The surface this nanobody covers is a short stretch of helix together with the loops that flank it, a patch where hydrophobic side chains sit among charged and polar ones. It belongs to the beta subunit of translation initiation factor IF-2 from a Micrarchaeota archaeon. All the structures and binding outcomes here are a computer model's predictions of the interface, and none is a measurement.

Target sequence: MSSANYEALLTRVKEKHSVKTSSGERFEAPVFIIALVGSKTFIKNFEEVAEKLRRPKEFLAKFLFKELATPGALQGRELILHAKLQPRLMQEKLASFITRMVMCKECGKPDTHLEHGGRHVEFIVCEACGARRPAL

Starting nanobody: EVQLAESGGGLVEPGGSLRLSCAASGRTSGVFAMGWGRQAPGKQRELVATIFGGGITLYVDSVKGRFTISRDNAKNTVYLQMNSLKPEDTAVYYCNAASPTSPSESKESWGQGTQVTVSS

Computed backbone of the complex, before any changes:
């Protein structure tokens, strides 16, 4: 996708008065930087990706462990997965996470955060429109 | 197996536009991503645009802002709108689909390719 759907739309509106640009200035959907070493997969920029999505790195890691059926460990700013995983599949799981756990289903904007709603209950709350939904 | 049929290639002048189409058929259930790769003479094939099942798209830097990948859900068809074409975009363009073979592995299918030539 061109840089973040929201930021790209804002840029297009502004260009009606001046200059066209192909991307918004800040938000683009992030991508993993993957290194395959032996039988393991390293996500080199794991923490940076989680920070850009405004999610705890533990939340994203738990999602990946489940989706890939593969154990792993956080190490520094990286995630190590204990299997040789194809990068294309890793990017798919990130795209799935963004769609399911980051994008607001009411307004389509990525500006959301988690709120704790009780024991083991998390809500995705949109900062743009105020919509709330369970993080299931 | 997935069968991929590309169309829309051709000869165009610099600054021109082309729209590539790729129809997927066969065993398309489980395809989690479709996209376009290209191979210029003497170079390795590179993926340039990908669209995932949820609509998230990825592009390489060299085509961002100029190429747009999109999907027609009803027709199992993926398009690549290529604008502001440059001579360095000259390549054979291949449609690509990725499917899982296990939770940790995937396989890719490639079409036969369509030639795009950008020349004055």
């Amino acid at each position: 996708m061109s840089s973040a759907n929201y930021e790209a739309l804002l840029t297009r509106v502004k260009e009606k008065h001046s200059v066209k640009t192909s991307s918004g200035e800040r938000f683009e959907a992030p991508v993993f930087i993957i290194a395959l070493v032996g039988s393991k997969t390293f996500i080199k920029n794991f923490e940076e990706v989680a920070e850009k999505l405004r999610r705890p790195k533990e939340f994203l890691a738990k999602f990946l462990f489940k989706e890939l059926a593969t154990p792993g460990a956080l190490q520094g700013r990286e995630l190590i997965l204990h299997a040789k995983l194809q990068p294309r599949l890793m990017q798919e799981k990130l795209a799935s996470f963004i769609t399911r756990m980051v994008m607001c289903k009411e307004c389509g904007k990525p500006d959301t955060h988690l709120e704790h709603g009780g024991r083991h209950v998390e809500f995705i709350v949109c900062e743009a429109c105020g919509a709330r939904r369970p993080a299931l | 197996e997935v069968q991929l049929a590309e169309s829309g290639g051709g000869l165009v002048e610099p600054g021109g536009s082309l729209r590539l189409s790729c129809a997927a058929s066969g065993r398309t259930s489980g395809v989690f991503a479709m996209g376009w790769g290209r191979q210029a003479p003497g170079k390795q094939r590179e993926l340039v645009a990908t669209i995932f099942g949820g609509g998230i798209t990825l592009y390489v830097d060299s085509v961002k802002g100029r190429f747009t990948i999109s999907r027609d859900n009803a027709k199992n068809t993926v398009y690549l709108q290529m604008n502001s074409l440059k001579p360095e975009d000259t390549a054979v363009y291949y449609c690509n689909a990725a499917s899982p073979t296990s939770p940790s592995e995937s396989k890719e299918s490639w079409g036969q390719g369509t030639q795009v030539t950008v020349s004055s």

Numbering runs sequentially along each chain and follows no antibody convention. At the outset, the binder's Phe32 in CDR1 and Phe52 and Ile56 in CDR2 lie along the target helix between Arg88 and Ala95. The target's Arg88 also meets the binder's Leu47, hydrogen bonds to Asn96 and forms a salt bridge with Glu108. Each mutant is made from, and compared with, the best design so far, which I call the incumbent.

We begin in CDR3 with P100K/S104H. The binder's Pro100 has no steady contact, and Ser104 only grazes the target's Thr70, Leu85, Gln86 and Leu89. The pair is predicted to boost binding and becomes the incumbent. In a shifted pose, His104 hydrogen bonds to the target's Thr70 and the backbone of Leu68, rests against Leu85, and pairs backbone to backbone with Gln86. Lys100 lies against the target's Leu89, though close to the like charge of Lys93, and the binder's Thr50 gains a hydrogen bond to Arg88. An imidazole can plausibly bridge the target's loops where serine falls short, but we cannot divide the credit between the mutations.

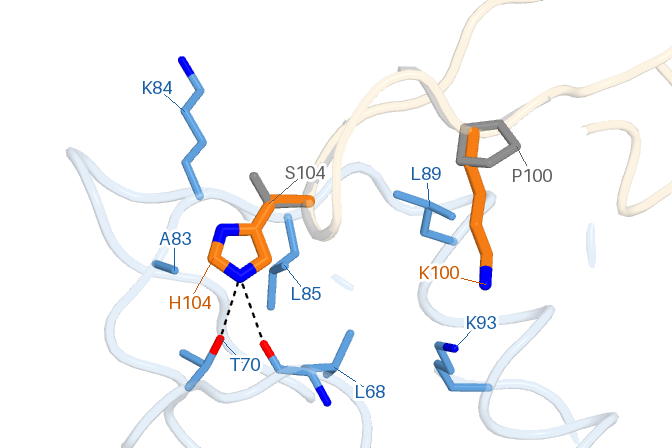
P100K/S104H near the target's Leu68, Thr70, Leu85, Leu89 and Lys93, with the old binder laid onto the new pose, old side chains in gray, new ones in orange and target residues in blue. The close-ups each come from a single predicted structure, whose polar contacts are dashed; the description keeps to bonds found in a majority of the models.

L58M changes a CDR2 leucine that, in this pose, touches just the target's Val31. The modelled interaction gets stronger, and the mutation is carried forward. Met58 keeps Val31 and also reaches Gln91, Leu94 and Ala95. Its longer, unbranched side chain probably settles between the loop and the helix more fully than leucine can.

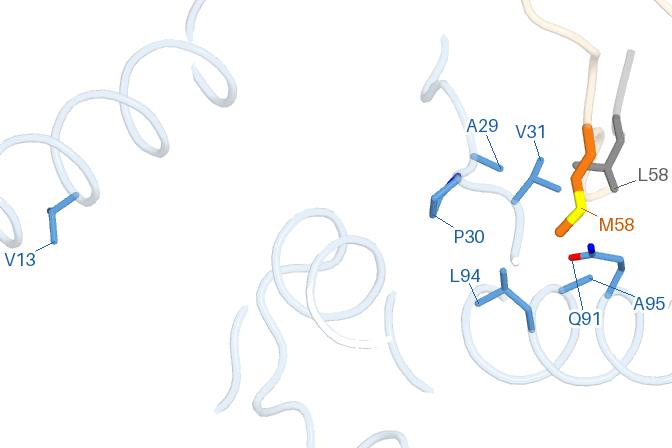
L58M among the target's Val31, Gln91, Leu94 and Ala95.

Nearby in CDR2, I56A shortens an isoleucine that sits against the target's Ala95 and Ile98. This mutant is expected to be a much weaker binder. The model cannot place it with confidence, so there are no new contacts to read. Presumably a methyl group leaves that hydrophobic stretch of helix uncovered.

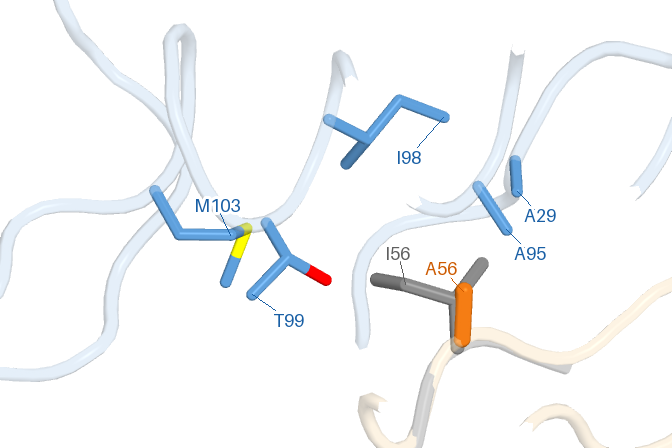
I56A laid onto the earlier design's pose, beside the target's Ala95, Ile98 and Thr99.

M58Y/H104S replaces both the methionine lying between the target's Val31 and its helix and the histidine that engages Leu68, Thr70, Leu85 and Gln86. The combination is computed to be strongly unfavorable. The pose moves, and Tyr58 contacts Ala29 and Val31 and hydrogen bonds to the backbone of Pro30, but loses the helix. Ser104 retains only the backbone link to Gln86. The binder's Ser106 gains hydrogen bonds to Gln86, while Leu47 leaves Arg88. Both mutated sites give up contacts, and either or both could be responsible.

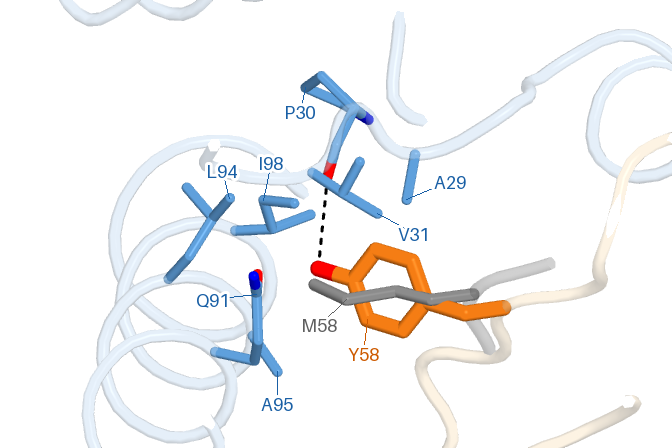
M58Y with the target's Ala29, Pro30, Val31, Gln91, Leu94 and Ala95.

I56L exchanges the isoleucine on the target's Ala95 and Ile98 for its isomer. It is predicted to diminish binding sharply. Leu56 touches the same residues, albeit in a shifted pose, so the contacts alone do not explain the loss. Taken with the alanine mutant, it suggests that this site depends on isoleucine's beta-branched shape as well as its bulk.

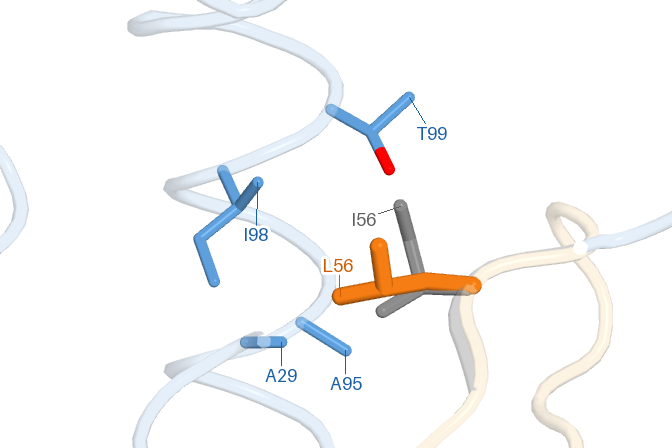
I56L by the target's Ala95 and Ile98, with the old binder laid onto the new pose.

In CDR3, A98V enlarges an alanine that only brushes the target's Arg88. The modelled interaction gets weaker, and the incumbent stands. Val98 makes fuller contact with the arginine, and the pose shifts. My reading is that the added methyl groups crowd a side chain already surrounded by binder residues.

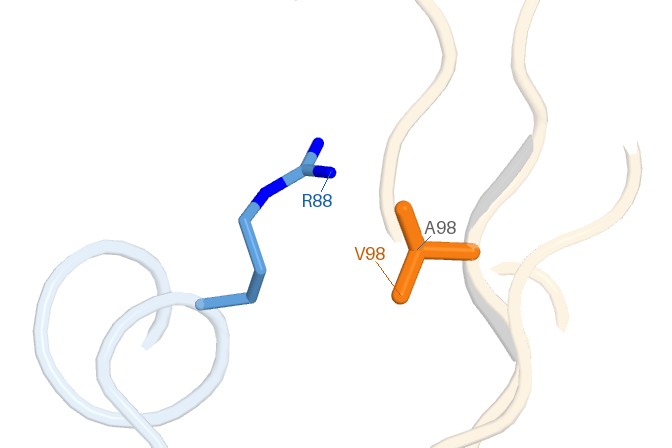
A98V next to the target's Arg88, with the old binder laid onto the new pose.

F52I takes away the CDR2 ring that covers the target's Gln91, Glu92 and Ala95. The mutation is expected to reduce affinity greatly. Ile52 touches Arg88, Gln91 and Glu92 but no longer Ala95, and the binder repositions. Its Ala33 and Thr50 move against Arg88 and its Lys100 forms a salt bridge with Glu92, while Ile56 loses Ala95 and Ile98, and Met58 loses Val31. The flat ring seems to set how CDR2 sits on the helix, and the new contacts do not make up for the hydrophobic ones lost.

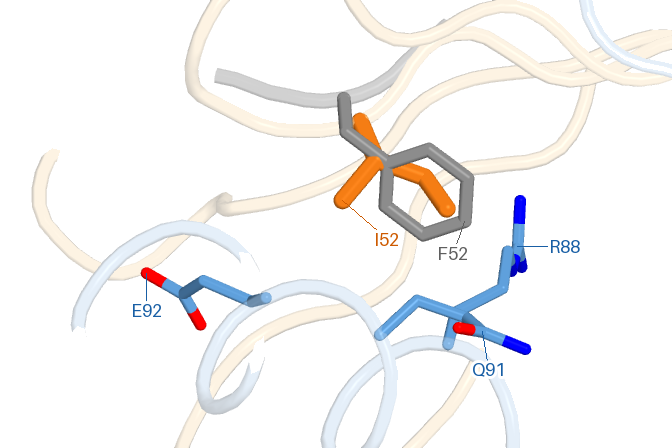
F52I with the target's Arg88, Gln91 and Glu92, the old binder laid onto the new pose.

G54N adds a side chain in CDR2 where glycine makes only glancing contact with the target's Thr99. This mutant is expected to be a stronger binder and takes over as the incumbent. With some adjustment of the pose, Asn54 lies against Thr99 and hydrogen bonds both to it and to the backbone of Ala95. A short amide appears well suited to these polar groups, extending the interface along the helix.

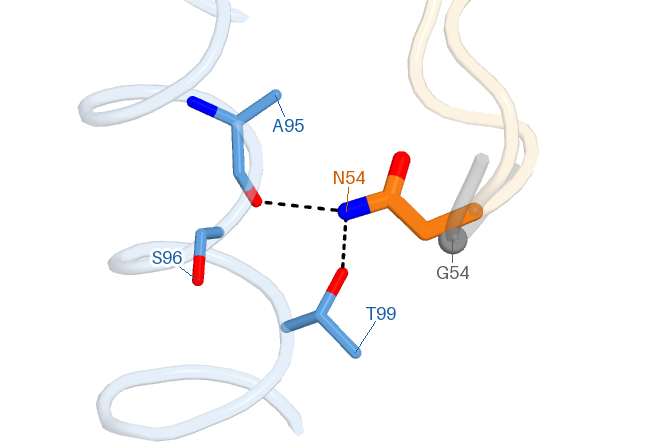
G54N beside the target's Ala95, Ser96 and Thr99.

N54G/H104T removes that amide from the target's Ala95 and Thr99, and also replaces the histidine contacting Leu68, Thr70, Leu85 and Gln86. Together they are predicted to diminish binding. Gly54 once again hardly reaches Thr99, Thr104 keeps only Leu85, and the binder's Met58 slips off Gln91. The lost hydrogen bonds are the likely cause, but since glycine at 54 is already predicted to be poorer than asparagine, we cannot say how much the threonine contributes.

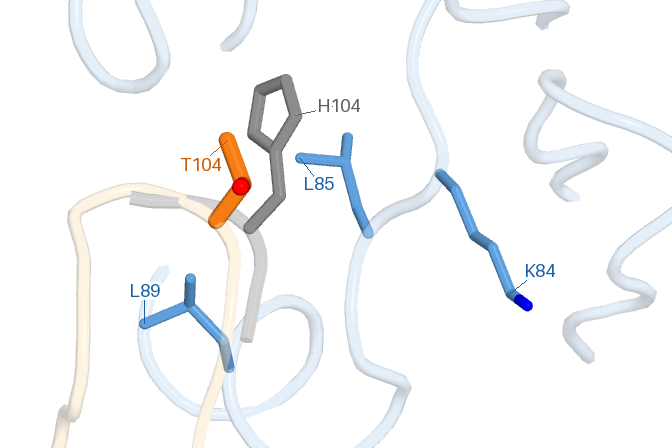
H104T near the target's Lys84, Leu85 and Leu89, with the old binder laid onto the new pose.

S106D puts a carboxylate on a CDR3 serine that rests against the target's Leu89. Here the modelled interaction gets far weaker. Asp106 still touches Leu89, so the contacts offer no clear explanation. One possibility is the cost of stripping water from a charge next to a leucine without giving it a partner.

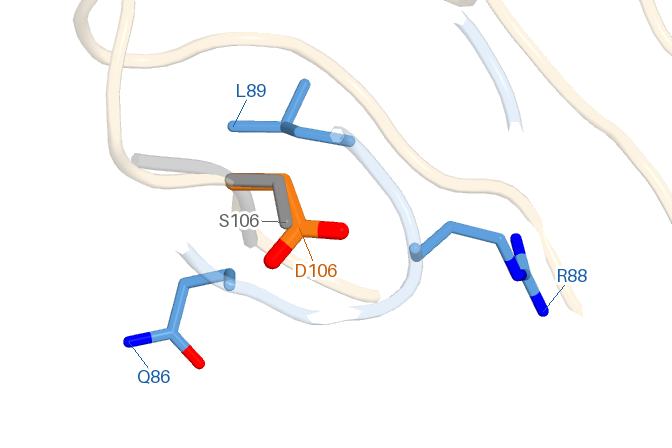
S106D with the target's Gln86, Arg88 and Leu89.

In CDR1, F32A removes the ring lying across the target's Arg88, Leu89 and Glu92. The change is computed to be highly unfavorable. Ala32 scarcely reaches Glu92, and CDR3 loosens too: Lys100 and Ser106 leave Leu89, and His104 loses its backbone bond to Gln86. At the other edge, the binder's Thr57, Met58 and Tyr59 pick up contacts with the target's Glu28 and Ala29. The phenylalanine probably both covers the start of the helix and helps hold CDR3 against it.

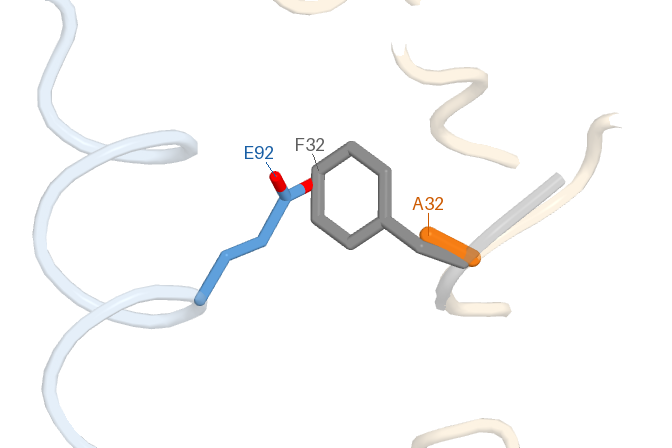
F32A and the target's Glu92, with the old binder laid onto the new pose.

F32P swaps the same phenylalanine, on the target's Arg88, Leu89 and Glu92, for proline. A large drop in affinity is expected. No reliable binding arrangement emerges for this mutant. Like alanine, proline lacks the broad aromatic face, which could account for both results, and it may also constrain the CDR1 backbone.

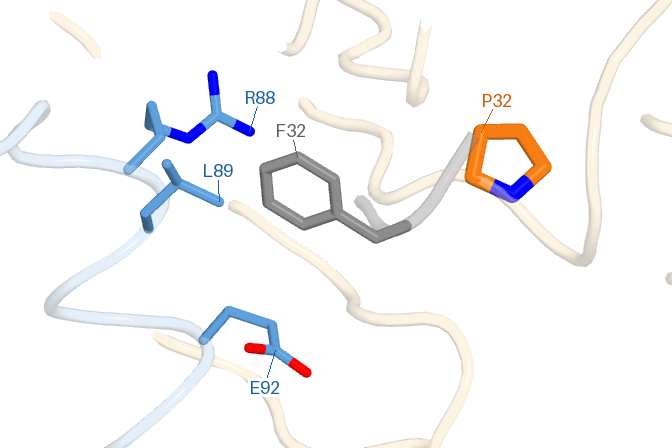
F32P laid onto the earlier design's pose, by the target's Arg88, Leu89 and Glu92.

S102R/S106N changes two CDR3 serines, Ser102 just skimming the target's Leu89 and Ser106 resting against it. The double mutant is expected to be a far weaker binder. Its position on the target is too uncertain to interpret, and the mutations cannot be separated. Arginine brings positive charge toward an already basic patch, and asparagine, like aspartate before it, may be too large for position 106.

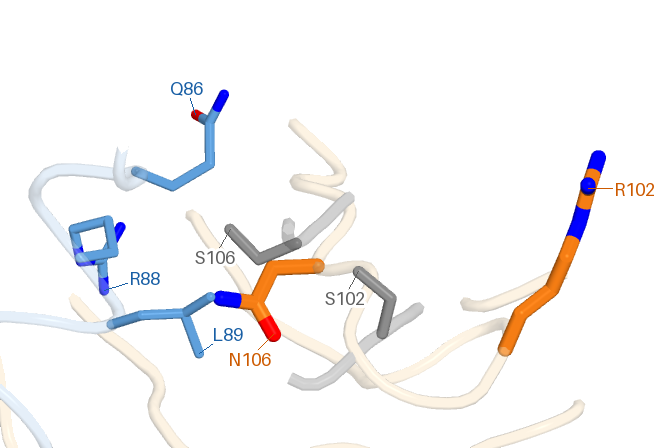
S102R/S106N laid onto the earlier design's pose, near the target's Gln86, Arg88 and Leu89.

T50E introduces an acid in CDR2, at a threonine that now has only marginal contact with the target's Arg88. It is predicted to diminish binding severely. Glu50 does lie against Arg88 and form a salt bridge with it, in a shifted pose, so the new contacts do not account for the result. In the incumbent that arginine is already paired with the binder's Glu108, and a further acid may cost more in crowding and desolvation than it returns.

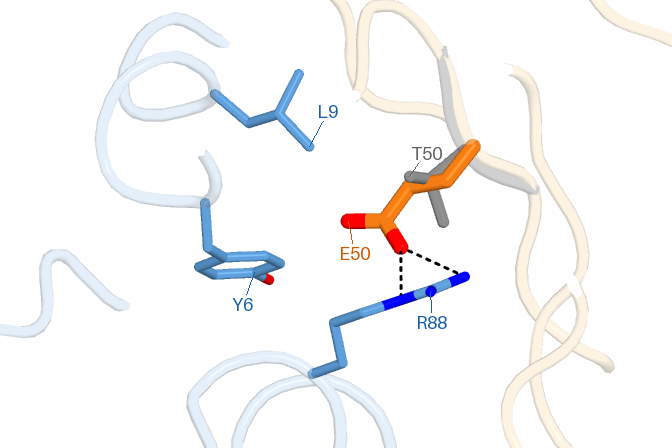
T50E with the target's Tyr6, Leu9 and Arg88, the old binder laid onto the new pose.

F52H substitutes a smaller, polar ring for the phenylalanine on the target's Gln91, Glu92 and Ala95. The modelled interaction becomes much weaker. The pose changes so that His52 leaves the helix for the target's Pro110 and Asp111, hydrogen bonding to the latter. The binder's His104 loses its bond to Leu68, and Ser106 loses Leu89. With the isoleucine result, this suggests that position 52 needs a ring that is both broad and nonpolar.

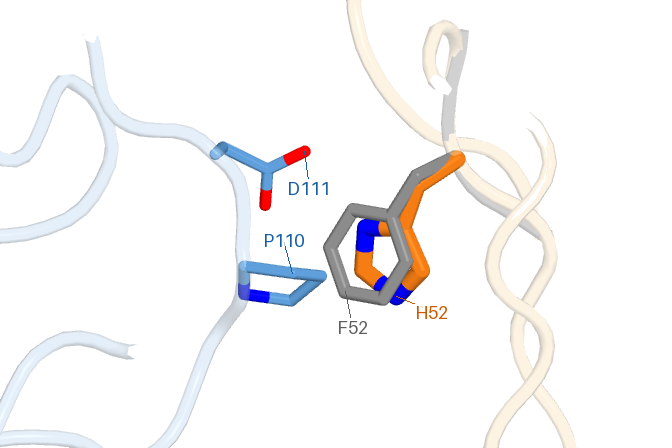
F52H by the target's Pro110 and Asp111, with the old binder laid onto the new pose.

The best design overall is therefore G54N/L58M/P100K/S104H. It is expected to be a much stronger binder than the starting nanobody, and its interface is modelled with confidence.

Final sequence: EVQLAESGGGLVEPGGSLRLSCAASGRTSGVFAMGWGRQAPGKQRELVATIFGNGITMYVDSVKGRFTISRDNAKNTVYLQMNSLKPEDTAVYYCNAASKTSPHESKESWGQGTQVTVSS

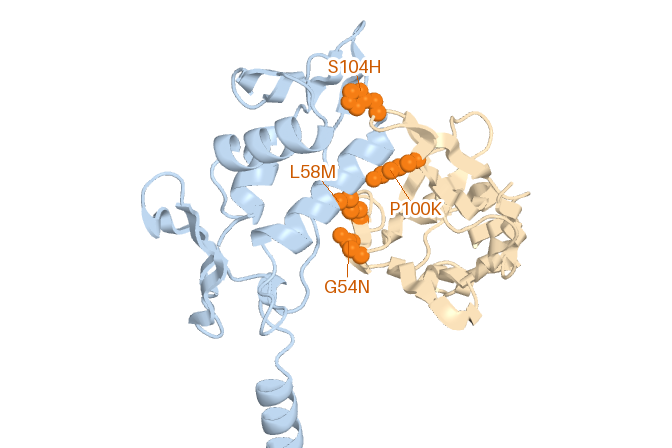
The whole final complex, with the target in pale blue, the binder in pale orange and the side chains that differ from the start as orange spheres.

What the predictions favor against this target is closely fitted hydrophobic cover for its helix. That means phenylalanine at binder position 32 over Arg88, Leu89 and Glu92, phenylalanine at 52 over Gln91, Glu92 and Ala95, isoleucine at 56 against Ala95 and Ile98, and a flexible methionine at 58 spanning Val31 and Leu94. At the edges they favor neutral hydrogen bonding groups: asparagine at 54 for Ala95 and Thr99, and histidine at 104 for Leu68 and Thr70, although the histidine's benefit is seen only together with Lys100.

Around the target's Arg88 and Leu89, the predictions favor keeping the binder's Thr50, Ala98 and Ser106 small and uncharged, with Leu47, Asn96 and Glu108, which are never varied here, continuing to engage the arginine. They argue against replacing either phenylalanine, reshaping Ile56, or adding acid or bulk near the start of the helix, even when the change makes a new salt bridge.